# Designing a minibinder against a rhodanese-related sulfurtransferase

The target is a rhodanese-related sulfurtransferase, or possibly one domain of it.

Target sequence: MTNEQQIRRADRTRDGDPQNVPRPLEGEADRTVVETTWGEVQPMQVAAGVATVGELEVIELLDRGAALVDTRVPDSRSGVSLPGAVNIPHEDIVERRGELDPARTTIVFCNGPQCPQSPDAIRKLIDAGYPSSALAYYRGGLHDWATLGFPLAPVRPAS

The binder has 65 residues and starts as: MKIVVKTELIPNGYIRIKAKKLDDDEYKELDIPLIKLSKKFSPIEVLIKFLENGGRKYDPNIILE

Co-folded model of the target and the binder:
Amino acid sequence: MTNEQQIRRADRTRDGDPQNVPRPLEGEADRTVVETTWGEVQPMQVAAGVATVGELEVIELLDRGAALVDTRVPDSRSGVSLPGAVNIPHEDIVERRGELDPARTTIVFCNGPQCPQSPDAIRKLIDAGYPSSALAYYRGGLHDWATLGFPLAPVRPAS
Amino acid sequence: MKIVVKTELIPNGYIRIKAKKLDDDEYKELDIPLIKLSKKFSPIEVLIKFLENGGRKYDPNIILE
Repeated sequence: MTNEQQIRRADRTRDGDPQNVPRPLEGEADRTVVETTWGEVQPMQVAAGVATVGELEVIELLDRGAALVDTRVPDSRSGVSLPGAVNIPHEDIVERRGELDPARTTIVFCNGPQCPQSPDAIRKLIDAGYPSSALAYYRGGLHDWATLGFPLAPVRPAS
Repeated sequence: MKIVVKTELIPNGYIRIKAKKLDDDEYKELDIPLIKLSKKFSPIEVLIKFLENGGRKYDPNIILE
């Protein structure tokens, strides 16, 4: 049994309470408490051929039928995600790549610019032969989306 | 560090971000054009640097050229 199998088994059924997910200020729902330093800053470009997109491009792409994939593991989630996102943890993305449609853009995100999980997912997909032109990296992730005041939705469990 | 943030859409295509360090009393304001939310631009990384610099601008691209 590998470390990955043991880690995967232990963590799959429950969300954590990560400090890097913005949350309402206690007693003042119109204000958000945001942690500014919570990981290593990821590059603006993950890989050749993969577009990096912002919030408006996410909205536009979704309007045109793009898929939205949340690559966070349970310990990195807080019960919320972007509306319409399906969670496929970055560790599982290659095994589950059959759930993706390479003829459509797939937007890939995690907790934000200091989160390595979506860059890892993108690199793994490309290494496995997935077309880089079918992927878009939403670097801002859950952290920036929530901080900017965009709507959130409950995490959609994998089937 | 922890910060407290409130955002508001304002006229002429901007998002107004009012933010402070958690322990500070005074909010600082930063207005970011909405068009910047559609590019390789990280408005929250810019906001963080703005607050770390005491609410003074360090990058002329924060305002828009």

The site on the target includes a strand from Thr32 to Glu35, a helical stretch from Glu55 to Glu57, a helix carrying Asp144, Thr147 and Leu148, and nearby loops. All structures and effects on binding here come from computational prediction, not measurement.

Each variant is made from, and compared with, the baseline: the best design so far. Swaps are always in the binder.

## Thr7 to Ser, Lys39 to Gly, Arg56 to Lys

Problem: What happens with Thr7 to Ser in the first strand, plus Lys39 to Gly and Arg56 to Lys in loops?

Solution: Predicted affinity increases, and this variant becomes the baseline. Ser7 still lies against target Leu148, but its hydrogen bond moves from that residue's backbone to Thr147's. Lys39 only grazed the target, whereas Gly39 forms a backbone hydrogen bond to target Glu57. Position 56 makes no lasting contact either way. No single swap can take the credit.

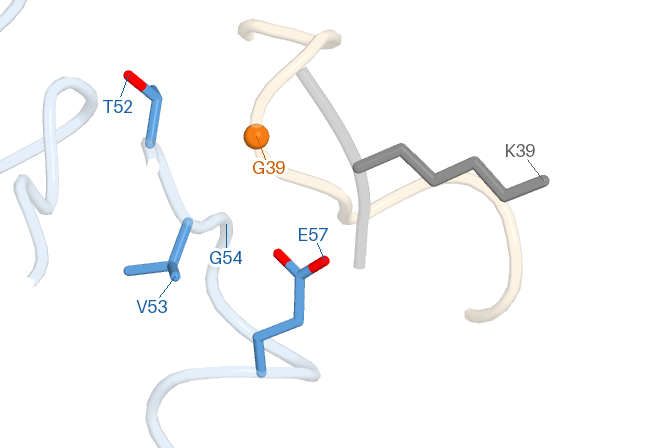
Lys39 to Gly, with the old side chain gray, the new residue orange and target Thr52, Val53, Gly54 and Glu57 blue. Each close-up shows one of several predicted models, with close polar atoms joined by dashes; some don't hold up in repeat predictions, and the text doesn't count them.

## Pro43 to Leu, Ile44 to Leu, Glu45 to Gln

Problem: How does the first helix respond to Pro43 to Leu, Ile44 to Leu and Glu45 to Gln?

Solution: Predicted affinity decreases. Leu43 adds target Thr147 to proline's contacts, while Leu44 leaves target Val34 and Asp144 for Thr36 and Trp38. Neutral Gln45 loses the salt bridge to target Arg139, and binder Ser42 loses its hydrogen bond to target Asp144. These effects cannot be separated here.

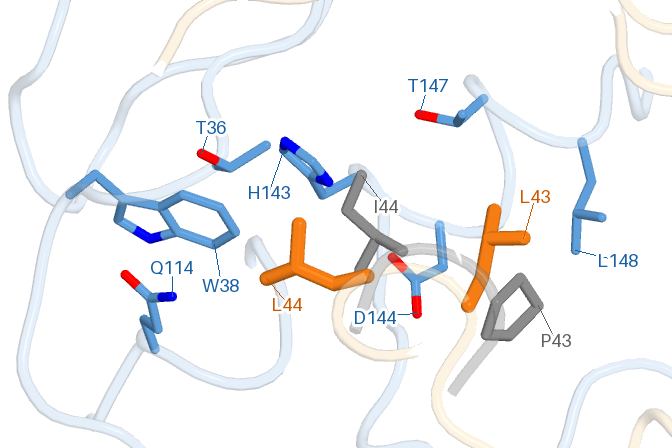
Ile44 to Leu and Pro43 to Leu, with target Thr36, Trp38, Asp144, Thr147 and Leu148.

## Leu34 to Asn

Problem: What does Leu34 to Asn do in a binder loop?

Solution: Predicted affinity decreases sharply. Leucine only brushed target Leu56, and asparagine rests against it, while binder Leu37 loses its packing against target Glu55. These shifts hardly explain so large a drop. Leucine may support the loop's shape in a way a polar amide cannot.

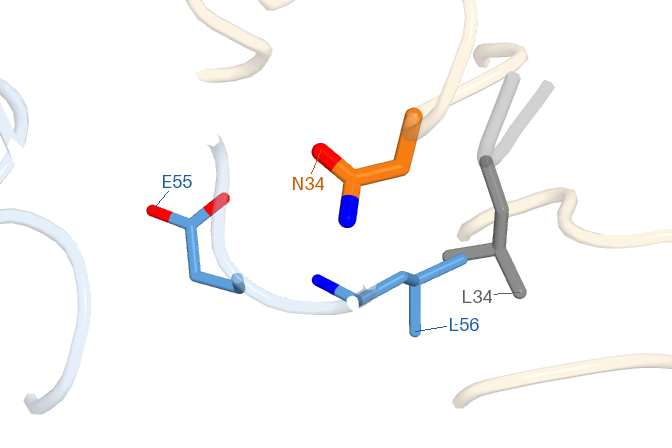
Leu34 to Asn beside target Glu55 and Leu56, with the old binder overlaid on the new pose.

## Met1 to Arg, Lys2 to Glu, Ile44 to Val

Problem: What follows from Met1 to Arg and Lys2 to Glu at the N-terminus, with Ile44 to Val in the helix?

Solution: The result is a decrease in predicted affinity. Arg1 keeps the backbone hydrogen bonds but loses methionine's packing on target Thr36. Lys2 formed a salt bridge with target Glu35; Glu2 faces it with a like charge, though it pairs with target Arg23. Val44 trades target Val34 and Pro113 for Trp38 and Thr147. Any of these could contribute.

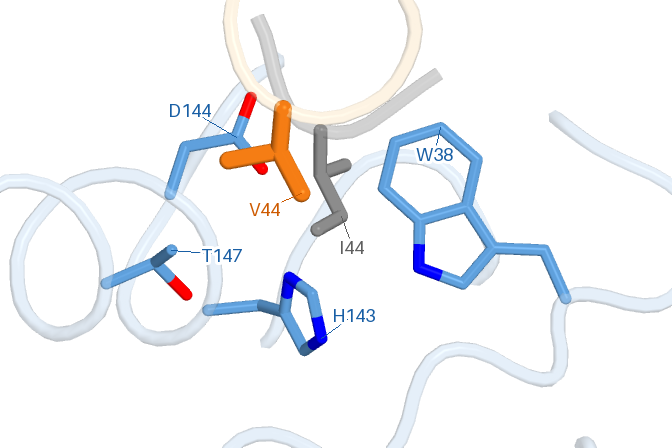
Ile44 to Val with target Trp38, His143, Asp144 and Thr147, the old binder overlaid on the new pose.

## Ile15 to Leu

Problem: Does Ile15 to Leu, in the second strand, make a difference?

Solution: Predicted affinity decreases. Isoleucine touched target Leu148 and Phe150, but leucine reaches only Leu148, and binder Ser7 shifts its hydrogen bond away from target Thr147. The side chains are the same size, so the position of the branch may matter: branching next to the backbone suits strands.

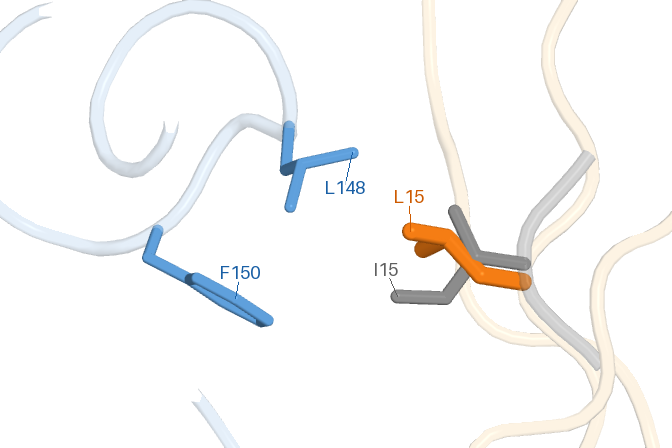
Ile15 to Leu, with target Leu148 and Phe150.

## Lys6 to Ala, Lys21 to Phe, Leu22 to Ile

Problem: How do Lys6 to Ala and Lys21 to Phe in the strands fare alongside Leu22 to Ile in a loop?

Solution: Together they increase predicted affinity and are carried into the baseline. Lys6 formed a salt bridge with target Asp30 but also sat near the positive Arg31. Alanine removes both attraction and repulsion, and only skims those residues. Phe21 and Ile22 make no persistent target contact. Which swap helps is unresolved.

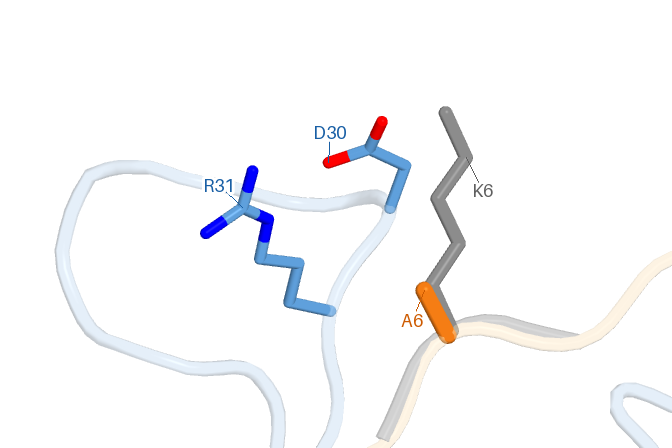
Lys6 to Ala, with target Asp30 and Arg31.

## Ile3 to Thr

Problem: What is the effect of Ile3 to Thr in the first strand?

Solution: This swap decreases predicted affinity. The backbone pairing with target Val34 survives, but the side chain now leans on Val34 instead of Thr36. Threonine is smaller and more polar, so it probably covers this surface less well.

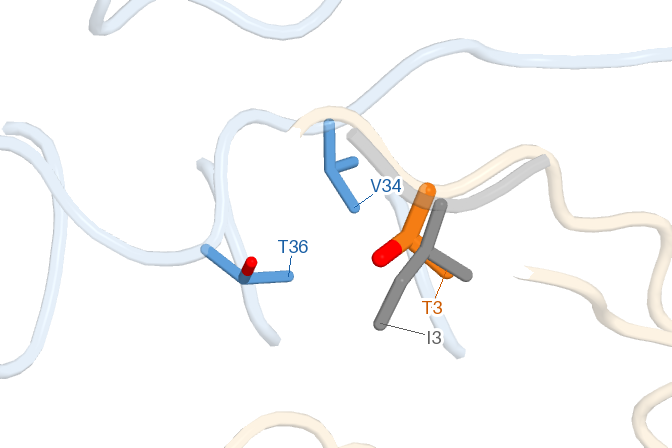
Ile3 to Thr, with target Val34 and Thr36.

## Lys2 to Arg, Phe21 to Gln, Leu34 to Met

Problem: What comes of Lys2 to Arg and Phe21 to Gln in the strands, with Leu34 to Met in a loop?

Solution: Predicted affinity decreases. Arg2 stays on target Val33 and forms a salt bridge with Glu35, but approaches the like-charged target Arg23. Gln21 remains off the interface, and Met34, like leucine, hardly reaches target Leu56. The cause could be repulsion or changes within the binder.

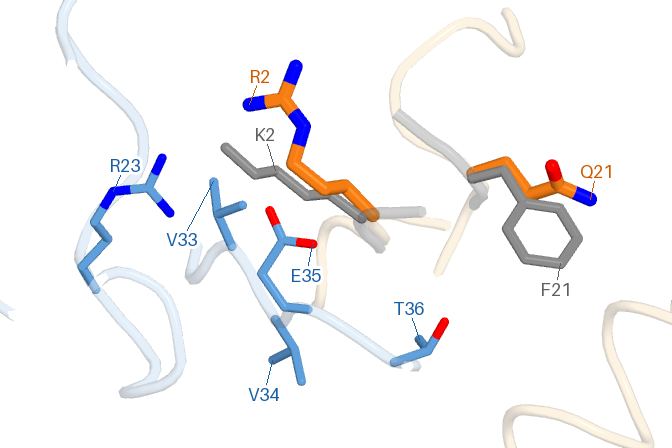
Lys2 to Arg and Phe21 to Gln, with target Arg23, Val33 and Glu35.

## Pro43 to Asp

Problem: How does Pro43 to Asp, in the first helix, affect the design?

Solution: There is a large decrease in predicted affinity. Proline sat against target Asp144 and Leu148. Aspartate keeps only Leu148 and brings a negative charge near target Glu55, while binder Gly39 loses its hydrogen bond to target Glu57. Repulsion in this acidic neighborhood probably adds to the cost of losing the proline ring.

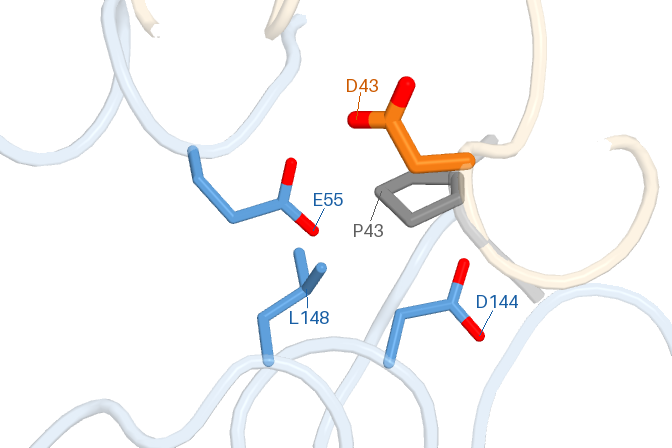
Pro43 to Asp, with target Glu55, Asp144 and Leu148.

## Glu45 to Pro

Problem: What happens with Glu45 to Pro, in the same helix?

Solution: Predicted affinity increases, giving a new baseline. Glutamate touched target Pro113 and formed a salt bridge with Arg139; proline has no lasting target contact. Elsewhere, binder Pro43 gains target Thr147, binder Leu37 gains target Phe150, and binder Ile44 changes partners. Proline restricts the backbone and is often tolerated in a helix's first turn, so it may help seat its neighbors.

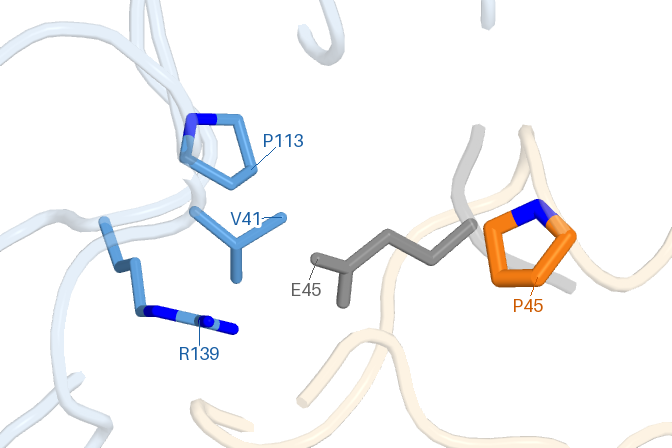
Glu45 to Pro, with target Val41, Pro113 and Arg139.

## Pro43 to Ser, Ile44 to Val, Glu65 to Val

Problem: How do Pro43 to Ser and Ile44 to Val in the helix combine with Glu65 to Val at the C-terminus?

Solution: The combination decreases predicted affinity. Ser43 hydrogen-bonds to target Asp144, but binder Ser42 stops doing so, and proline's packing on target Asp144 and Thr147 disappears. Val44 keeps target Thr36 and His143, and position 65 stays peripheral. Position 43 is a plausible cause, though not isolated.

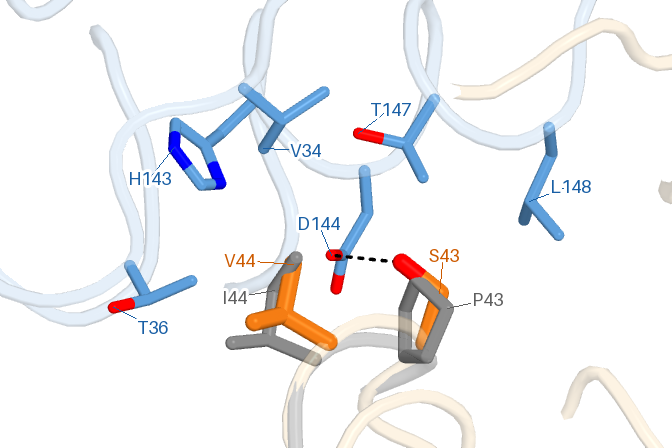
Ile44 to Val and Pro43 to Ser, with target Thr36, His143, Asp144, Thr147 and Leu148.

## Ala6 to Glu, Gly39 to Lys, Lys40 to Tyr

Problem: What about Ala6 to Glu in the first strand, with Gly39 to Lys and Lys40 to Tyr in a loop?

Solution: Predicted affinity decreases. Glu6 pairs with target Arg31, which alanine rested on, but meets a like charge in Asp30. Lys39 presses against target Met44, Thr52 and Val53, which glycine only skirted. Tyr40 keeps lysine's contact with target Met44. Repulsion or crowding may be responsible.

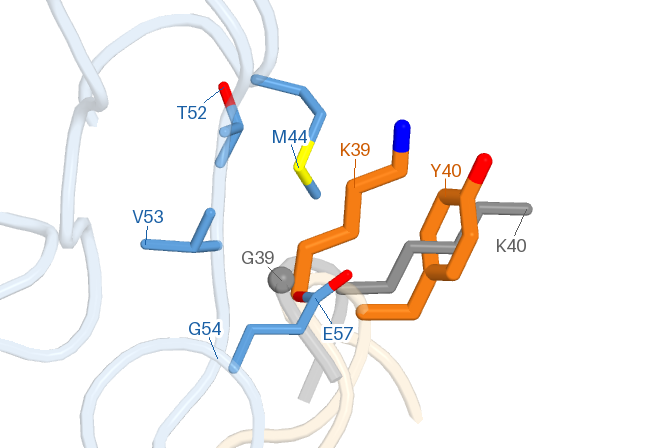
Gly39 to Lys and Lys40 to Tyr, with target Met44, Thr52, Val53 and Glu57.

## Ile48 to Leu

Problem: Does Ile48 to Leu, further along the helix, matter?

Solution: Predicted affinity is about the same, so the baseline stays. Both side chains rest on target Thr36, although binder Met1 loses its packing there. Either hydrophobic shape seems to serve.

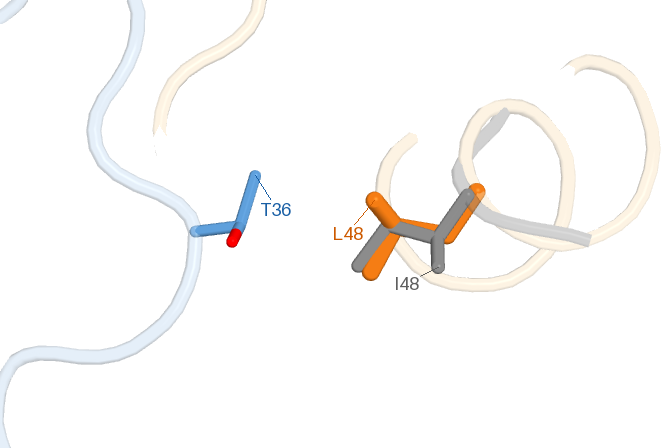
Ile48 to Leu, with target Thr36.

## Ile15 to Thr

Problem: What does Ile15 to Thr do in the second strand?

Solution: Predicted affinity barely changes, and Ile15 is retained. Threonine loses target Phe150 but stays against Leu148 and hydrogen-bonds to its backbone, while binder Leu9 picks up Phe150. These gains may offset the loss. Threonine also shares isoleucine's branching next to the backbone, which leucine lacks.

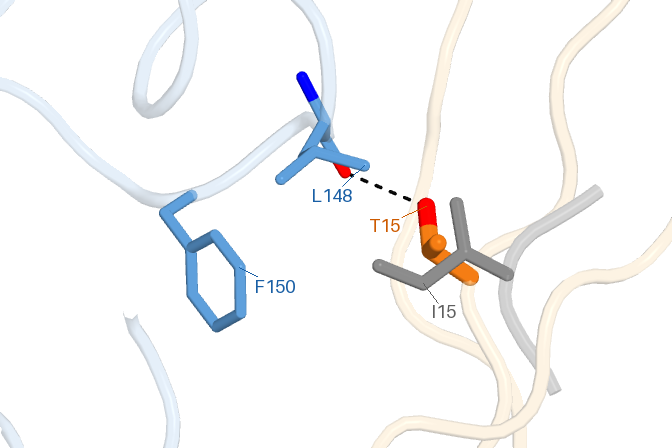
Ile15 to Thr, with target Leu148 and Phe150.

## Ile22 to Leu, Ile44 to Thr, Lys57 to Glu

Problem: How does Ile44 to Thr in the helix fare with Ile22 to Leu and Lys57 to Glu in loops?

Solution: The variant is roughly level in predicted affinity and is not carried forward. Thr44 keeps target Thr36 but loses His143. Position 22 remains marginal, and position 57 stays clear of the target. In this combination, a smaller, polar residue at 44 appears tolerable.

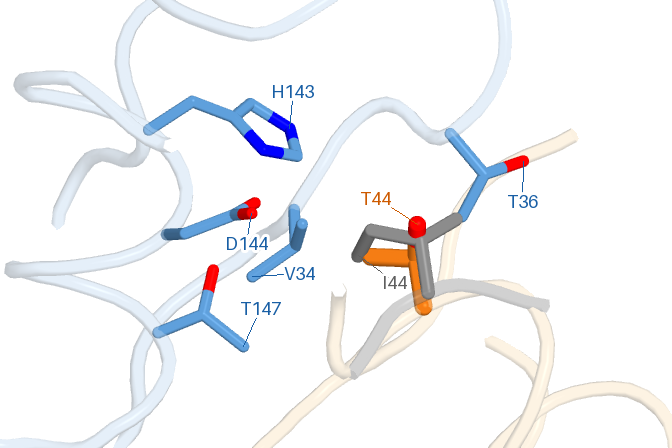
Ile44 to Thr, with target Val34, Thr36 and His143.

## Pro43 to Leu

Problem: What does Pro43 to Leu do alone in the helix?

Solution: It decreases predicted affinity. Leucine touches the same target residues as proline: Asp144, Thr147 and Leu148. However, binder Ser42 loses its bond to target Asp144, and binder Lys40 and Leu64 leave target Met44 and Val41, respectively. Proline's compact, rigid ring probably helps position the surrounding chain.

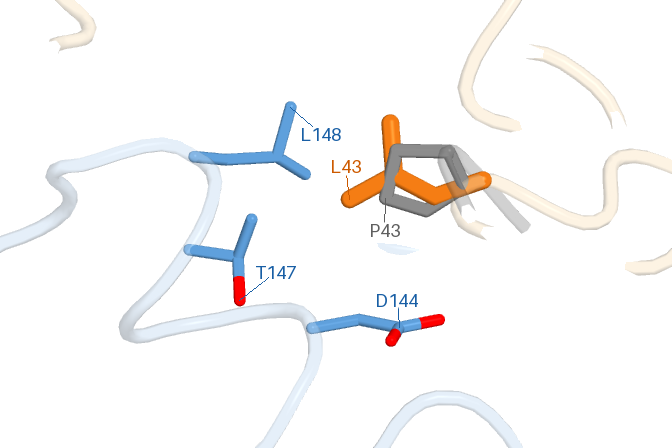
Pro43 to Leu, with target Asp144, Thr147 and Leu148.

## Ser38 to Lys, Phe41 to Leu, Pro43 to Leu

Problem: What if the loop swaps Ser38 to Lys and Phe41 to Leu accompany Pro43 to Leu?

Solution: Predicted affinity decreases relative to the baseline. Lys38 lies against target Glu57, which serine scarcely reached, and Leu41 gives up phenylalanine's faint contact with target Asp144 and Leu148. The neighboring contacts lost with Leu43 alone vanish again, so that swap may account for the result.

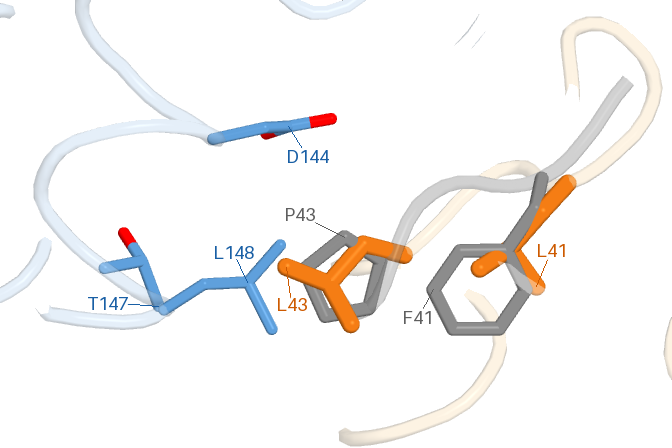
Pro43 to Leu and Phe41 to Leu, with target Asp144, Thr147 and Leu148.

## Phe41 to Gln

Problem: How does Phe41 to Gln, in the loop before the helix, turn out?

Solution: A decrease in predicted affinity follows. Phenylalanine only grazed the target, and glutamine makes no lasting contact. Yet binder Leu37 loses its backbone bond to target Glu55, and binder Ile15 loses target Phe150. The aromatic ring may brace the loop from within.

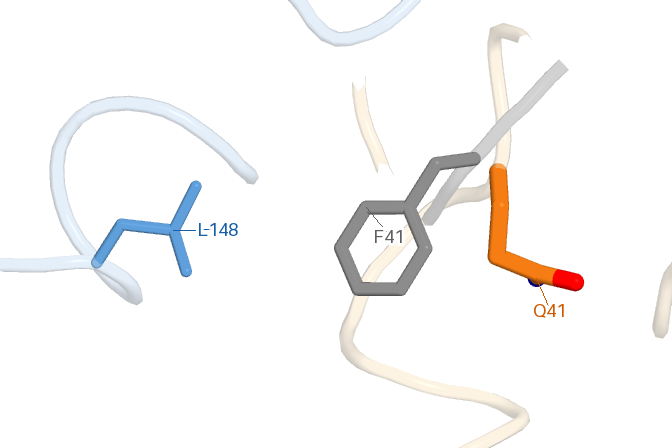
Phe41 to Gln, with target Leu148.

## Gly39 to Leu

Problem: What is the effect of Gly39 to Leu, in the same loop?

Solution: Predicted affinity decreases. Leucine adds packing on target Thr52, which glycine only skirted, but binder Ser42 loses its bond to target Asp144 and binder Pro43 leaves target Thr147. As with lysine here, a large side chain may crowd the loop or restrict a turn that glycine allows.

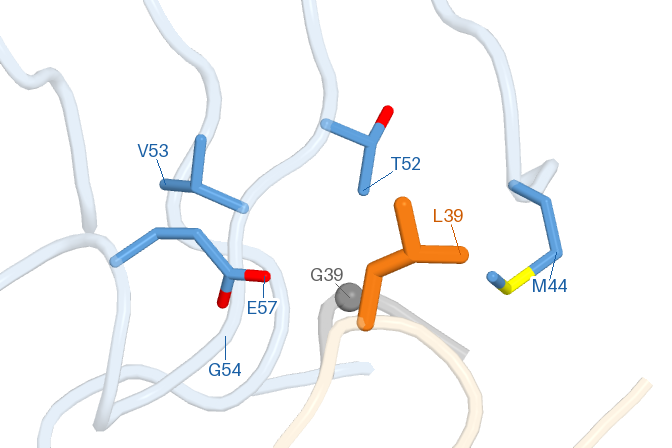
Gly39 to Leu, with target Met44, Thr52, Val53, Gly54 and Glu57.

## The final design

The best design overall is the Glu45 to Pro variant, which also carries Lys6 to Ala, Thr7 to Ser, Lys21 to Phe, Leu22 to Ile, Lys39 to Gly and Arg56 to Lys. Its predicted affinity is far higher than at the start, and its interface is modelled with confidence.

Final sequence: MKIVVASELIPNGYIRIKAKFIDDDEYKELDIPLIKLSGKFSPIPVLIKFLENGGKKYDPNIILE

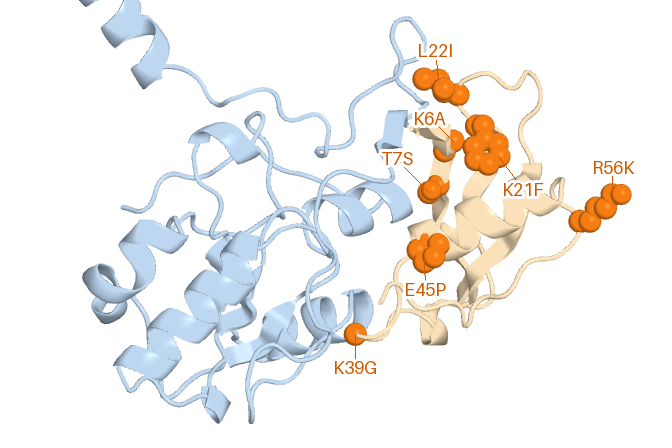
The final complex, with the target pale blue, the binder pale orange and side chains that differ from the start as orange spheres.

## What this target wants from a binder

The predictions favor an N-terminal strand whose backbone pairs with the target's: binder Met1 with target Thr36, Ile3 with Val34, and Val5 with Thr32. Hydrophobic isoleucine is preferred to threonine at position 3, and either isoleucine or leucine at 48 covers target Thr36.

Around target Thr147, Leu148 and Phe150, they favor nonpolar packing from binder Leu37 and Pro43, with isoleucine or threonine at 15. Binder Ser7 and Ser42 supply hydrogen bonds to the target's Thr147 backbone and Asp144, respectively. Binder Leu34, Gly39, Phe41 and Pro45 are favored despite little direct contact, probably because they shape the chain.

The predictions argue against replacing binder Pro43, especially with aspartate, and against asparagine at 34, leucine at 15, bulk at 39 and glutamine at 41. More tentatively, they disfavor a charge at binder position 6, where target Asp30 and Arg31 present opposite charges side by side.